# Minibinder design review: a Peptoniphilus phage head-tail connector protein

The target was a phage head-tail connector protein from Peptoniphilus.

Target sequence: MDQVLKLVKNQLGITINNRDDYILAIIKGTLKELEKIQGIKLNVDNPDHLLFIVDLVAWRYESKGEDKAMPERLYWRLRNLMVGGKDGHI

Starting binder sequence: GRRERMAFFLQKQIEASQYAVKMARRIIRVLAGDEAAKELREKFRELIERDKRDIEIYEALLARLAQ

The predicted pose of the binder on its target:
Amino acid sequence: MDQVLKLVKNQLGITINNRDDYILAIIKGTLKELEKIQGIKLNVDNPDHLLFIVDLVAWRYESKGEDKAMPERLYWRLRNLMVGGKDGHI
Amino acid sequence: GRRERMAFFLQKQIEASQYAVKMARRIIRVLAGDEAAKELREKFRELIERDKRDIEIYEALLARLAQ
Repeated sequence: MDQVLKLVKNQLGITINNRDDYILAIIKGTLKELEKIQGIKLNVDNPDHLLFIVDLVAWRYESKGEDKAMPERLYWRLRNLMVGGKDGHI
Repeated sequence: GRRERMAFFLQKQIEASQYAVKMARRIIRVLAGDEAAKELREKFRELIERDKRDIEIYEALLARLAQ
């Protein structure tokens, strides 16, 4: 979890700790949502999964409260992860 | 039709793979010097090589659809 937080903060350009609890909440909520609703069990030791989590969480942080469509890159990556639960790269 | 949907799919896969390579390179830089992350960095290097090969495959398929 600390590794995911570090990578998300770097993606967002955040260098201080005042948002850590909020970002952690987004990370945890995103992982639960993907498991419960999409049936996707993500493993942060899998680089394709980790990359997707970092990208998605950073997008959610920046989009908070706005009615924005998910970027197409995230949509297609999610679809690729859902196809048969392939390990390795998409 | 079906040909146009396939071309759209391939273009989106290329774009997603290009972005993934960019992100993976950034992640490797962030993890540089972290001995605990050595295996993860190697996994991201492998991801980069696979996505680059995928881009080549998708571009070749896209070129064939244009014929």

Every structure and outcome here was predicted, and none rests on measurement.

## The binder's helical faces

The first design made R26F, L40A, L47S and D51G in the starting binder, the initial template. Arg26 had grazed target Asn10 and Gln11, Leu40 had rested on target Gln3 and Leu50, Leu47 had covered target Pro47, Asp48 and Leu51, and Asp51 had formed a salt bridge with target Arg77. The set was flagged for a possible large affinity loss and dropped. No reliable complex emerged, perhaps because shorter side chains gave up both packing and charge pairing.

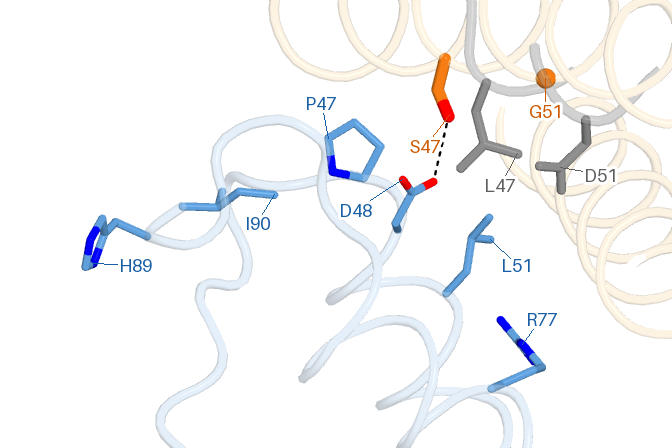
L47S and D51G near target Pro47, Asp48, Leu51 and Arg77, with old side chains gray, new ones orange and target residues blue. Here and below, any dashes link polar atoms that lie close in one sampled model; the description keeps to bonds found in a majority of the models.

Q13Y and V30T replaced a glutamine hydrogen-bonded to target Asn80 and a valine lying against target Leu7 and Asn10. If both were made, predicted binding was comparable, so the template stayed. Tyr13 leaned on target Trp76 and Asn80, and Thr30 hydrogen-bonded to Asn10. These gains may have been offset as binder Leu31 left Leu7 and binder Lys43 lost its bond to the target's Asp45 backbone.

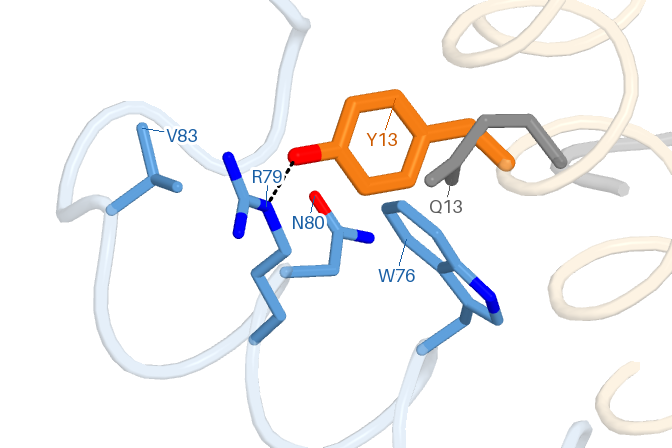
Q13Y beside target Trp76, Arg79 and Asn80.

R26M and L47R changed the arginine skirting target Asn10 and Gln11 and the leucine over target Pro47, Asp48 and Leu51. Upon these substitutions, the complex was predicted to form far less readily, and neither was kept. The binder could not be placed reliably. A charged group may have suited the largely nonpolar patch poorly, although L47R was not tested alone.

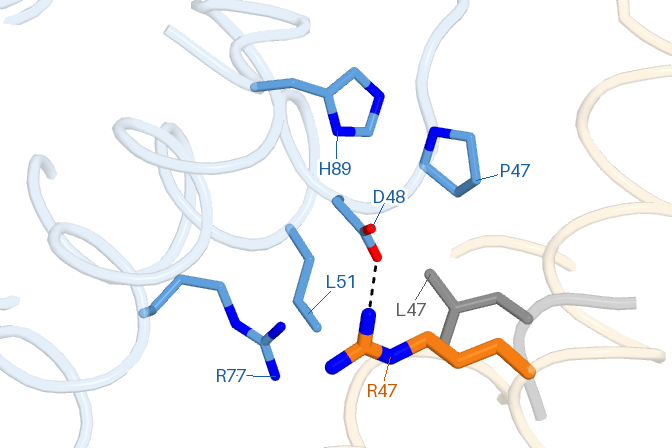
L47R beside target Pro47, Asp48 and Leu51.

## Around target Pro47 and Leu51

The next design combined A20V, A24S, K43R and R50K. Ala20 had touched target Leu51, as Ala24 had faintly; Lys43 had met the target's Asp45 backbone and Pro47, and Arg50 had lain against target His89. With these included, the binder was expected to underperform the template, which was retained. Its placement was uncertain, so contacts could not explain the loss.

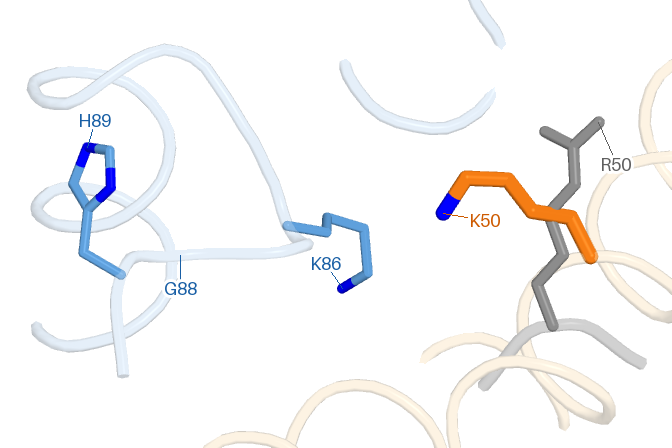
R50K near target Lys86, Gly88 and His89.

K43Y alone replaced the lysine that hydrogen-bonded to the target's Asp45 backbone and rested on Pro47. It was flagged for a possible large drop in affinity and rejected. No dependable binding geometry was found. A rigid ring probably could not reproduce the reach of lysine's flexible chain and terminal amine.

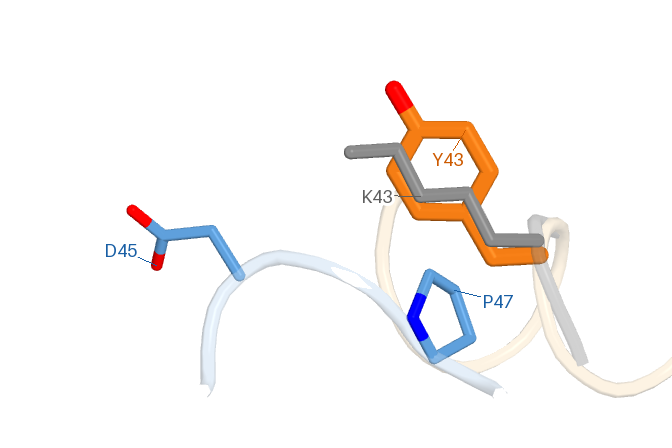
K43Y beside target Asp45 and Pro47.

F44W enlarged the ring seated among target Pro47, Leu50 and Leu51. If it was made, binding was predicted to be much poorer, so Phe44 stayed. The modelled complex was unreliable, but the indole may simply have been too large for this hydrophobic site.

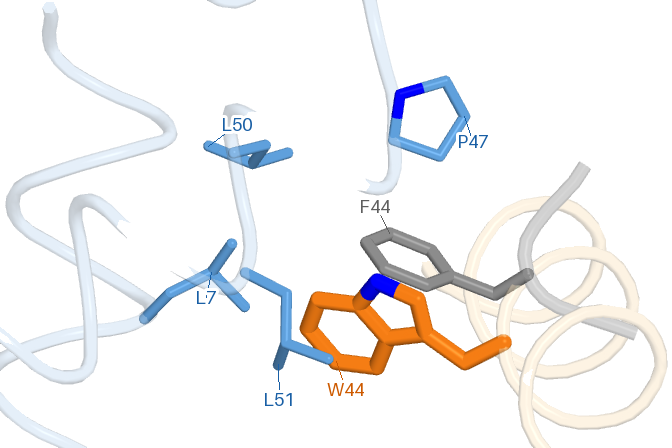
F44W among target Leu7, Pro47, Leu50 and Leu51.

## From target Asn10 across to the His89 loop

R26L changed only the arginine at the fringe of target Asn10 and Gln11. Upon this substitution, the modelled complex formed less readily, and the template stood. Leu26 found no lasting contact. Binder Met23 shifted from target Asp55 to Gln11, and binder Ile27 reached target Leu51. A long polar side chain seemed better suited to the neighbouring amides, despite its light contact.

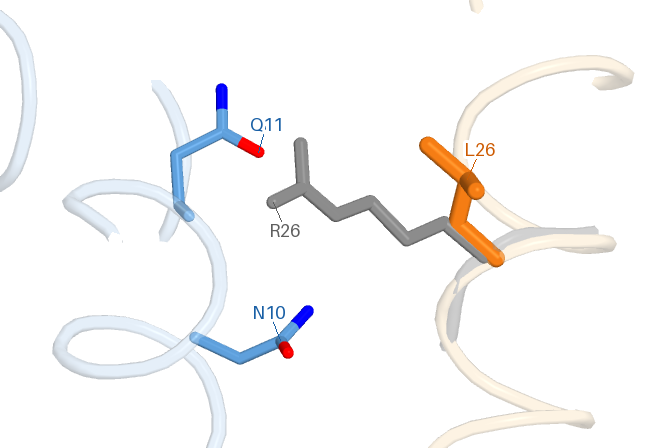
R26L beside target Asn10 and Gln11.

M23T, F44L, L47M and R50Y came together. Met23 had covered target Leu51, Val54 and Asp55, Phe44 and Leu47 had shared the patch around target Pro47 and Leu51, and Arg50 had touched target His89. Carrying these, the binder was expected to fall far short of the template, and they were discarded. No trustworthy arrangement emerged; reshaping so much packing around Leu51 may have spoiled the fit.

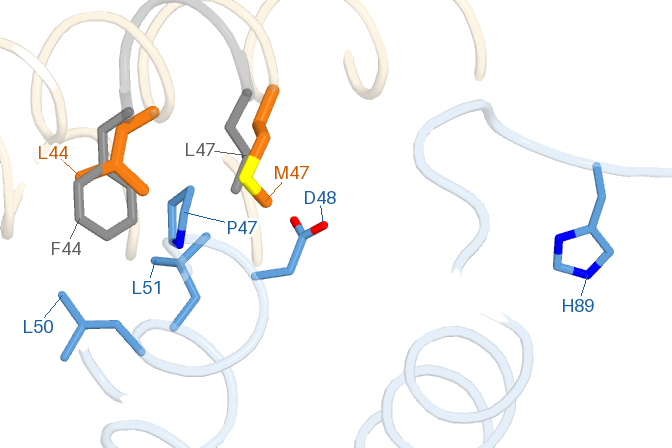
L47M and F44L near target Pro47, Asp48, Leu50 and Leu51.

V30A and D54Y changed the valine on target Leu7 and Asn10 and an aspartate with no stable partner. The pair was flagged for a possible affinity gain and entered the template. Ala30 retained Asn10, Tyr54 hydrogen-bonded to target Asp87 and lay against His89, and binder Arg50 gained a salt bridge to Asp87. Engaging this target loop was the likely benefit, though neither substitution was isolated here.

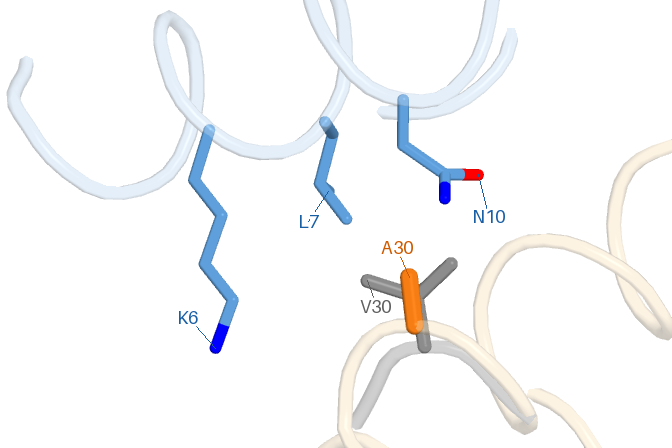
V30A near target Lys6, Leu7 and Asn10.

F9Y, A20S, Y54D and A63E followed. Phe9 had contacted target Trp76 and Ile90, Ala20 had brushed target Leu51 and Arg77, Tyr54 had held target Asp87 and His89, and Ala63 had lacked a regular partner. Upon these substitutions, the complex was predicted to form less readily, so none was adopted. Tyr9 kept only Trp76, Ser20 remained marginal and Glu63 stayed free. Asp54 merely grazed His89, and binder Arg50 lost its bridge to Asp87, suggesting that release of the loop contributed.

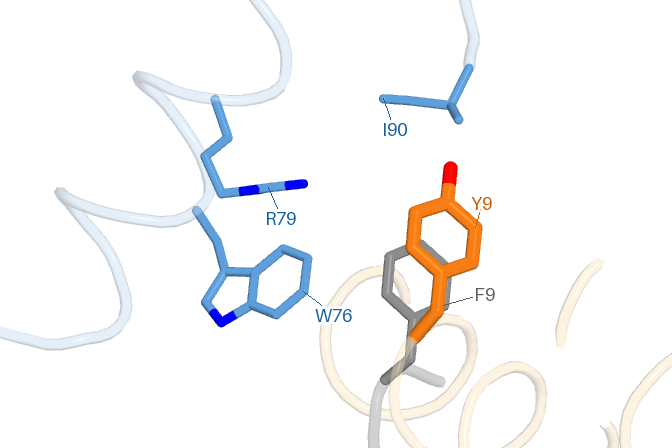
F9Y near target Trp76, Arg79 and Ile90.

## Helix 1 and the binder's outer positions

The next design carried Q11E, I27Y, Y54K and E56R. Binder Gln11 and Glu56 had made no consistent contact, Ile27 had touched target Leu7, and Tyr54 had engaged target Asp87 and His89. With this set included, the binder was expected to outbind the template, and it took over that role. Tyr27 spanned target Leu7, Leu51 and Val54 and hydrogen-bonded to target Gln11, while the other new residues stayed unengaged. Binder Tyr19 gained a bond to target Asp55, binder Arg26 switched its bond from target Gln11 to Asn10, and binder Met23 left target Val54 and Asp55. Tyr27, matching a hydrophobic patch with a polar edge, plausibly outweighed the lost loop contacts.

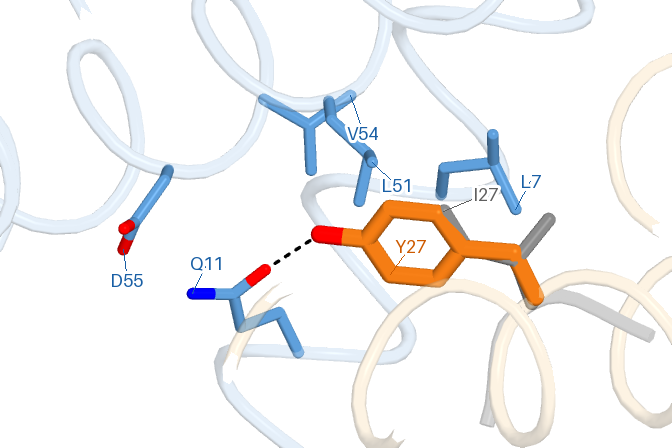
I27Y among target Leu7, Gln11, Leu51 and Val54.

K12H and R26L replaced a lysine salt-bridged to target Glu72 and resting on Trp76, and an arginine now bonded to the side chain and backbone of target Asn10. If both were made, predicted binding was poorer, and the template was unchanged. His12 kept the packing but offered Glu72 a hydrogen bond in place of the salt bridge, while Leu26 had no lasting partner. Since R26L had already hurt alone, the cost of K12H remained unclear.

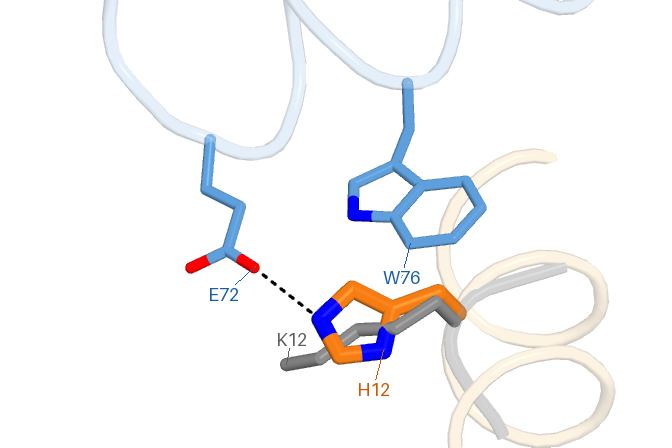
K12H beside target Glu72 and Trp76.

F8Y, F9Y, Y27M and L47M were tried together. Phe8 had lain on target Trp76, Phe9 had skimmed target Arg79, Tyr27 had linked target Leu7, Gln11, Leu51 and Val54, and Leu47 had covered target Pro47, Asp48 and Leu51. Upon these changes, the modelled complex formed less readily, and they were set aside. Tyr8 traded Trp76 for a bond to target Glu72, and Tyr9 met target Trp76 and Ile90. The methionines preserved the packing, but Met27 made no bond to Gln11, and the bonds from binder Tyr19 to target Asp55 and binder Arg26 to the target's Asn10 side chain vanished. These polar losses may explain the decline.

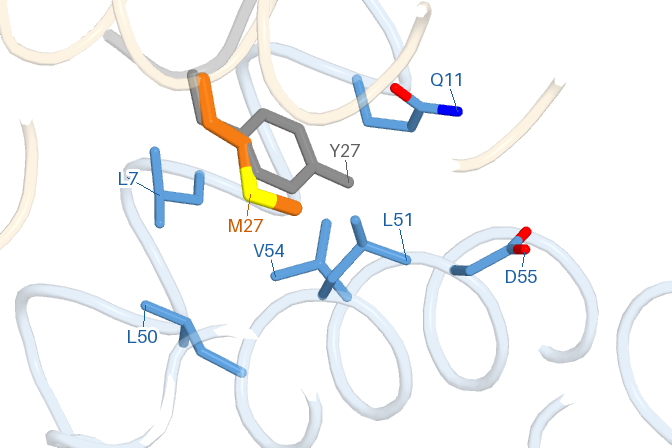
Y27M among target Leu7, Gln11, Leu51 and Val54.

L61I altered a helix 2 leucine with no persistent target contact. With it included, the binder was expected to track the template closely, and it was not carried forward. Ile61 was equally unengaged, which probably made the change in branching unimportant.

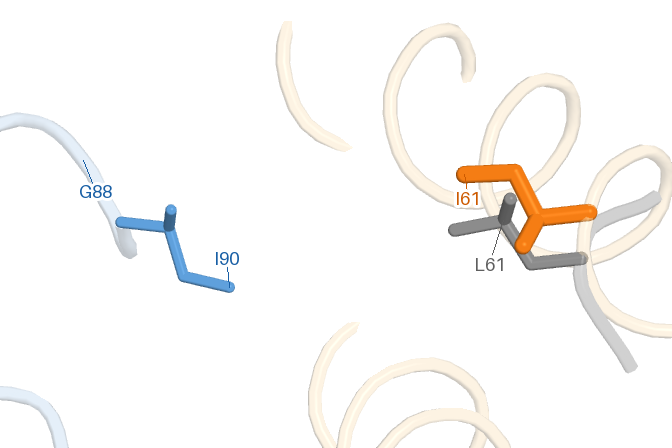
L61I with target Gly88 and Ile90.

M23L and Y27D replaced the methionine now against target Gln11 and the tyrosine that bonded to it while covering target Leu7, Leu51 and Val54. The pair was flagged for a possible large affinity loss and rejected. Leu23 touched target Asp55, Asp27 kept only Leu7, and binder Arg26 lost its bonds to target Asn10. A short, charged side chain on a hydrophobic patch probably cost more than new packing by binder Ala24 and Leu31 returned.

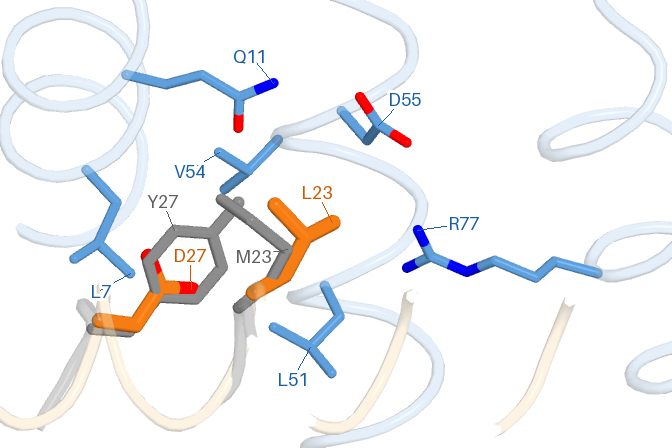
Y27D and M23L near target Leu7, Gln11, Leu51 and Asp55.

## Around target Trp76, Arg77 and Asp87

K54Y alone replaced a lysine that had no settled contact. If it was made, predicted binding was better, and this design became the template. Tyr54 again hydrogen-bonded to target Asp87 and rested on His89. Binder Phe9 reached target Ile90, binder Gln13 engaged target Trp76, and binder Arg50 no longer sat near the like charge of target Arg77. This isolated the tyrosine's benefit, which probably came from its ring and hydroxyl securing the loop.

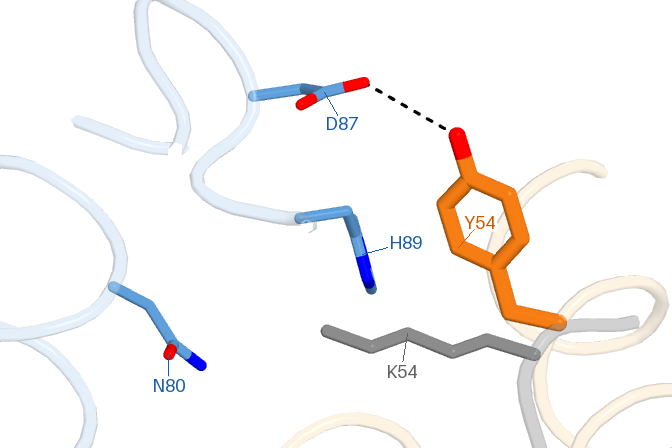
K54Y near target Asn80, Asp87 and His89.

Q13V and A20E changed the glutamine bonded to target Trp76 and Asn80 and the alanine just reaching target Leu51 and Arg77. Upon these substitutions, the complex was predicted to form less readily, and both were dropped. Val13 touched Trp76 without hydrogen bonding. Glu20 met Leu51 and salt-bridged to Arg77 but approached target Asp48, while the backbone of binder Ala16 lost its bond to Arg77. Repulsion and lost hydrogen bonds may have outweighed the new bridge.

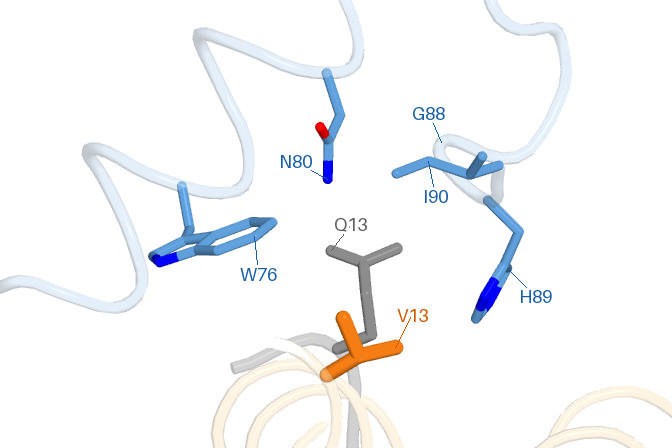
Q13V near target Trp76, Asn80 and Ile90.

A20S added a hydroxyl to the same alanine beside target Leu51 and Arg77. With it included, the binder was expected to perform much like the template, which was kept. Ser20 hydrogen-bonded to Arg77, but binder Ala16 lost its bond there and binder Tyr19 lost its bond to target Asp55, apparently an even exchange.

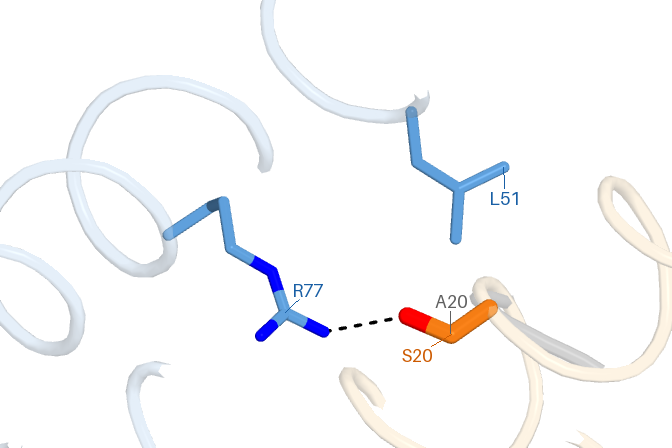
A20S beside target Leu51 and Arg77.

## The whole interface

The best design was the template produced by K54Y. It differed from the start by Q11E, I27Y, V30A, D54Y and E56R, and was predicted to bind far better, with a confidently modelled interface.

Final binder sequence: GRRERMAFFLEKQIEASQYAVKMARRYIRALAGDEAAKELREKFRELIERDKRYIRIYEALLARLAQ

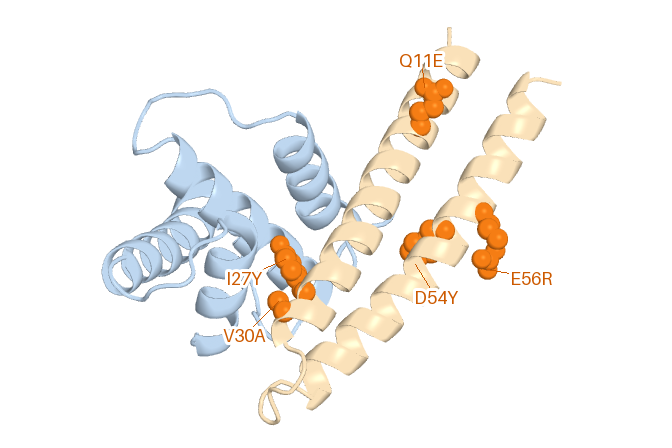
The final complex, with the target pale blue, the binder pale orange and side chains that differ from the start as orange spheres.

The predictions favored tyrosines that both packed and hydrogen-bonded: binder Tyr27 on target Leu7, Leu51, Val54 and Gln11, and binder Tyr54 on target Asp87 and His89. Only Tyr54 was tested alone, and the separate value of binder Glu11, Ala30 and Arg56 remained unknown.

On binder helix 2, they favored Lys43 at the target's Asp45 backbone and Phe44 on target Pro47, Leu50 and Leu51, flanked by binder Leu40 and Leu47. On helix 1, they favored long, polar Arg26 at target Asn10 and, less certainly, positive Lys12 at target Glu72, hydrogen-bonding Gln13 and Tyr19 at target Asn80 and Asp55 respectively, aromatic Phe9 at target Trp76, and a small residue at position 20.

The clearest things to avoid in the predictions were tyrosine at binder position 43, tryptophan at 44 and leucine at 26. Combined substitutions also argued against an acid at 20 or 27, and against polar or charged replacements for Leu47.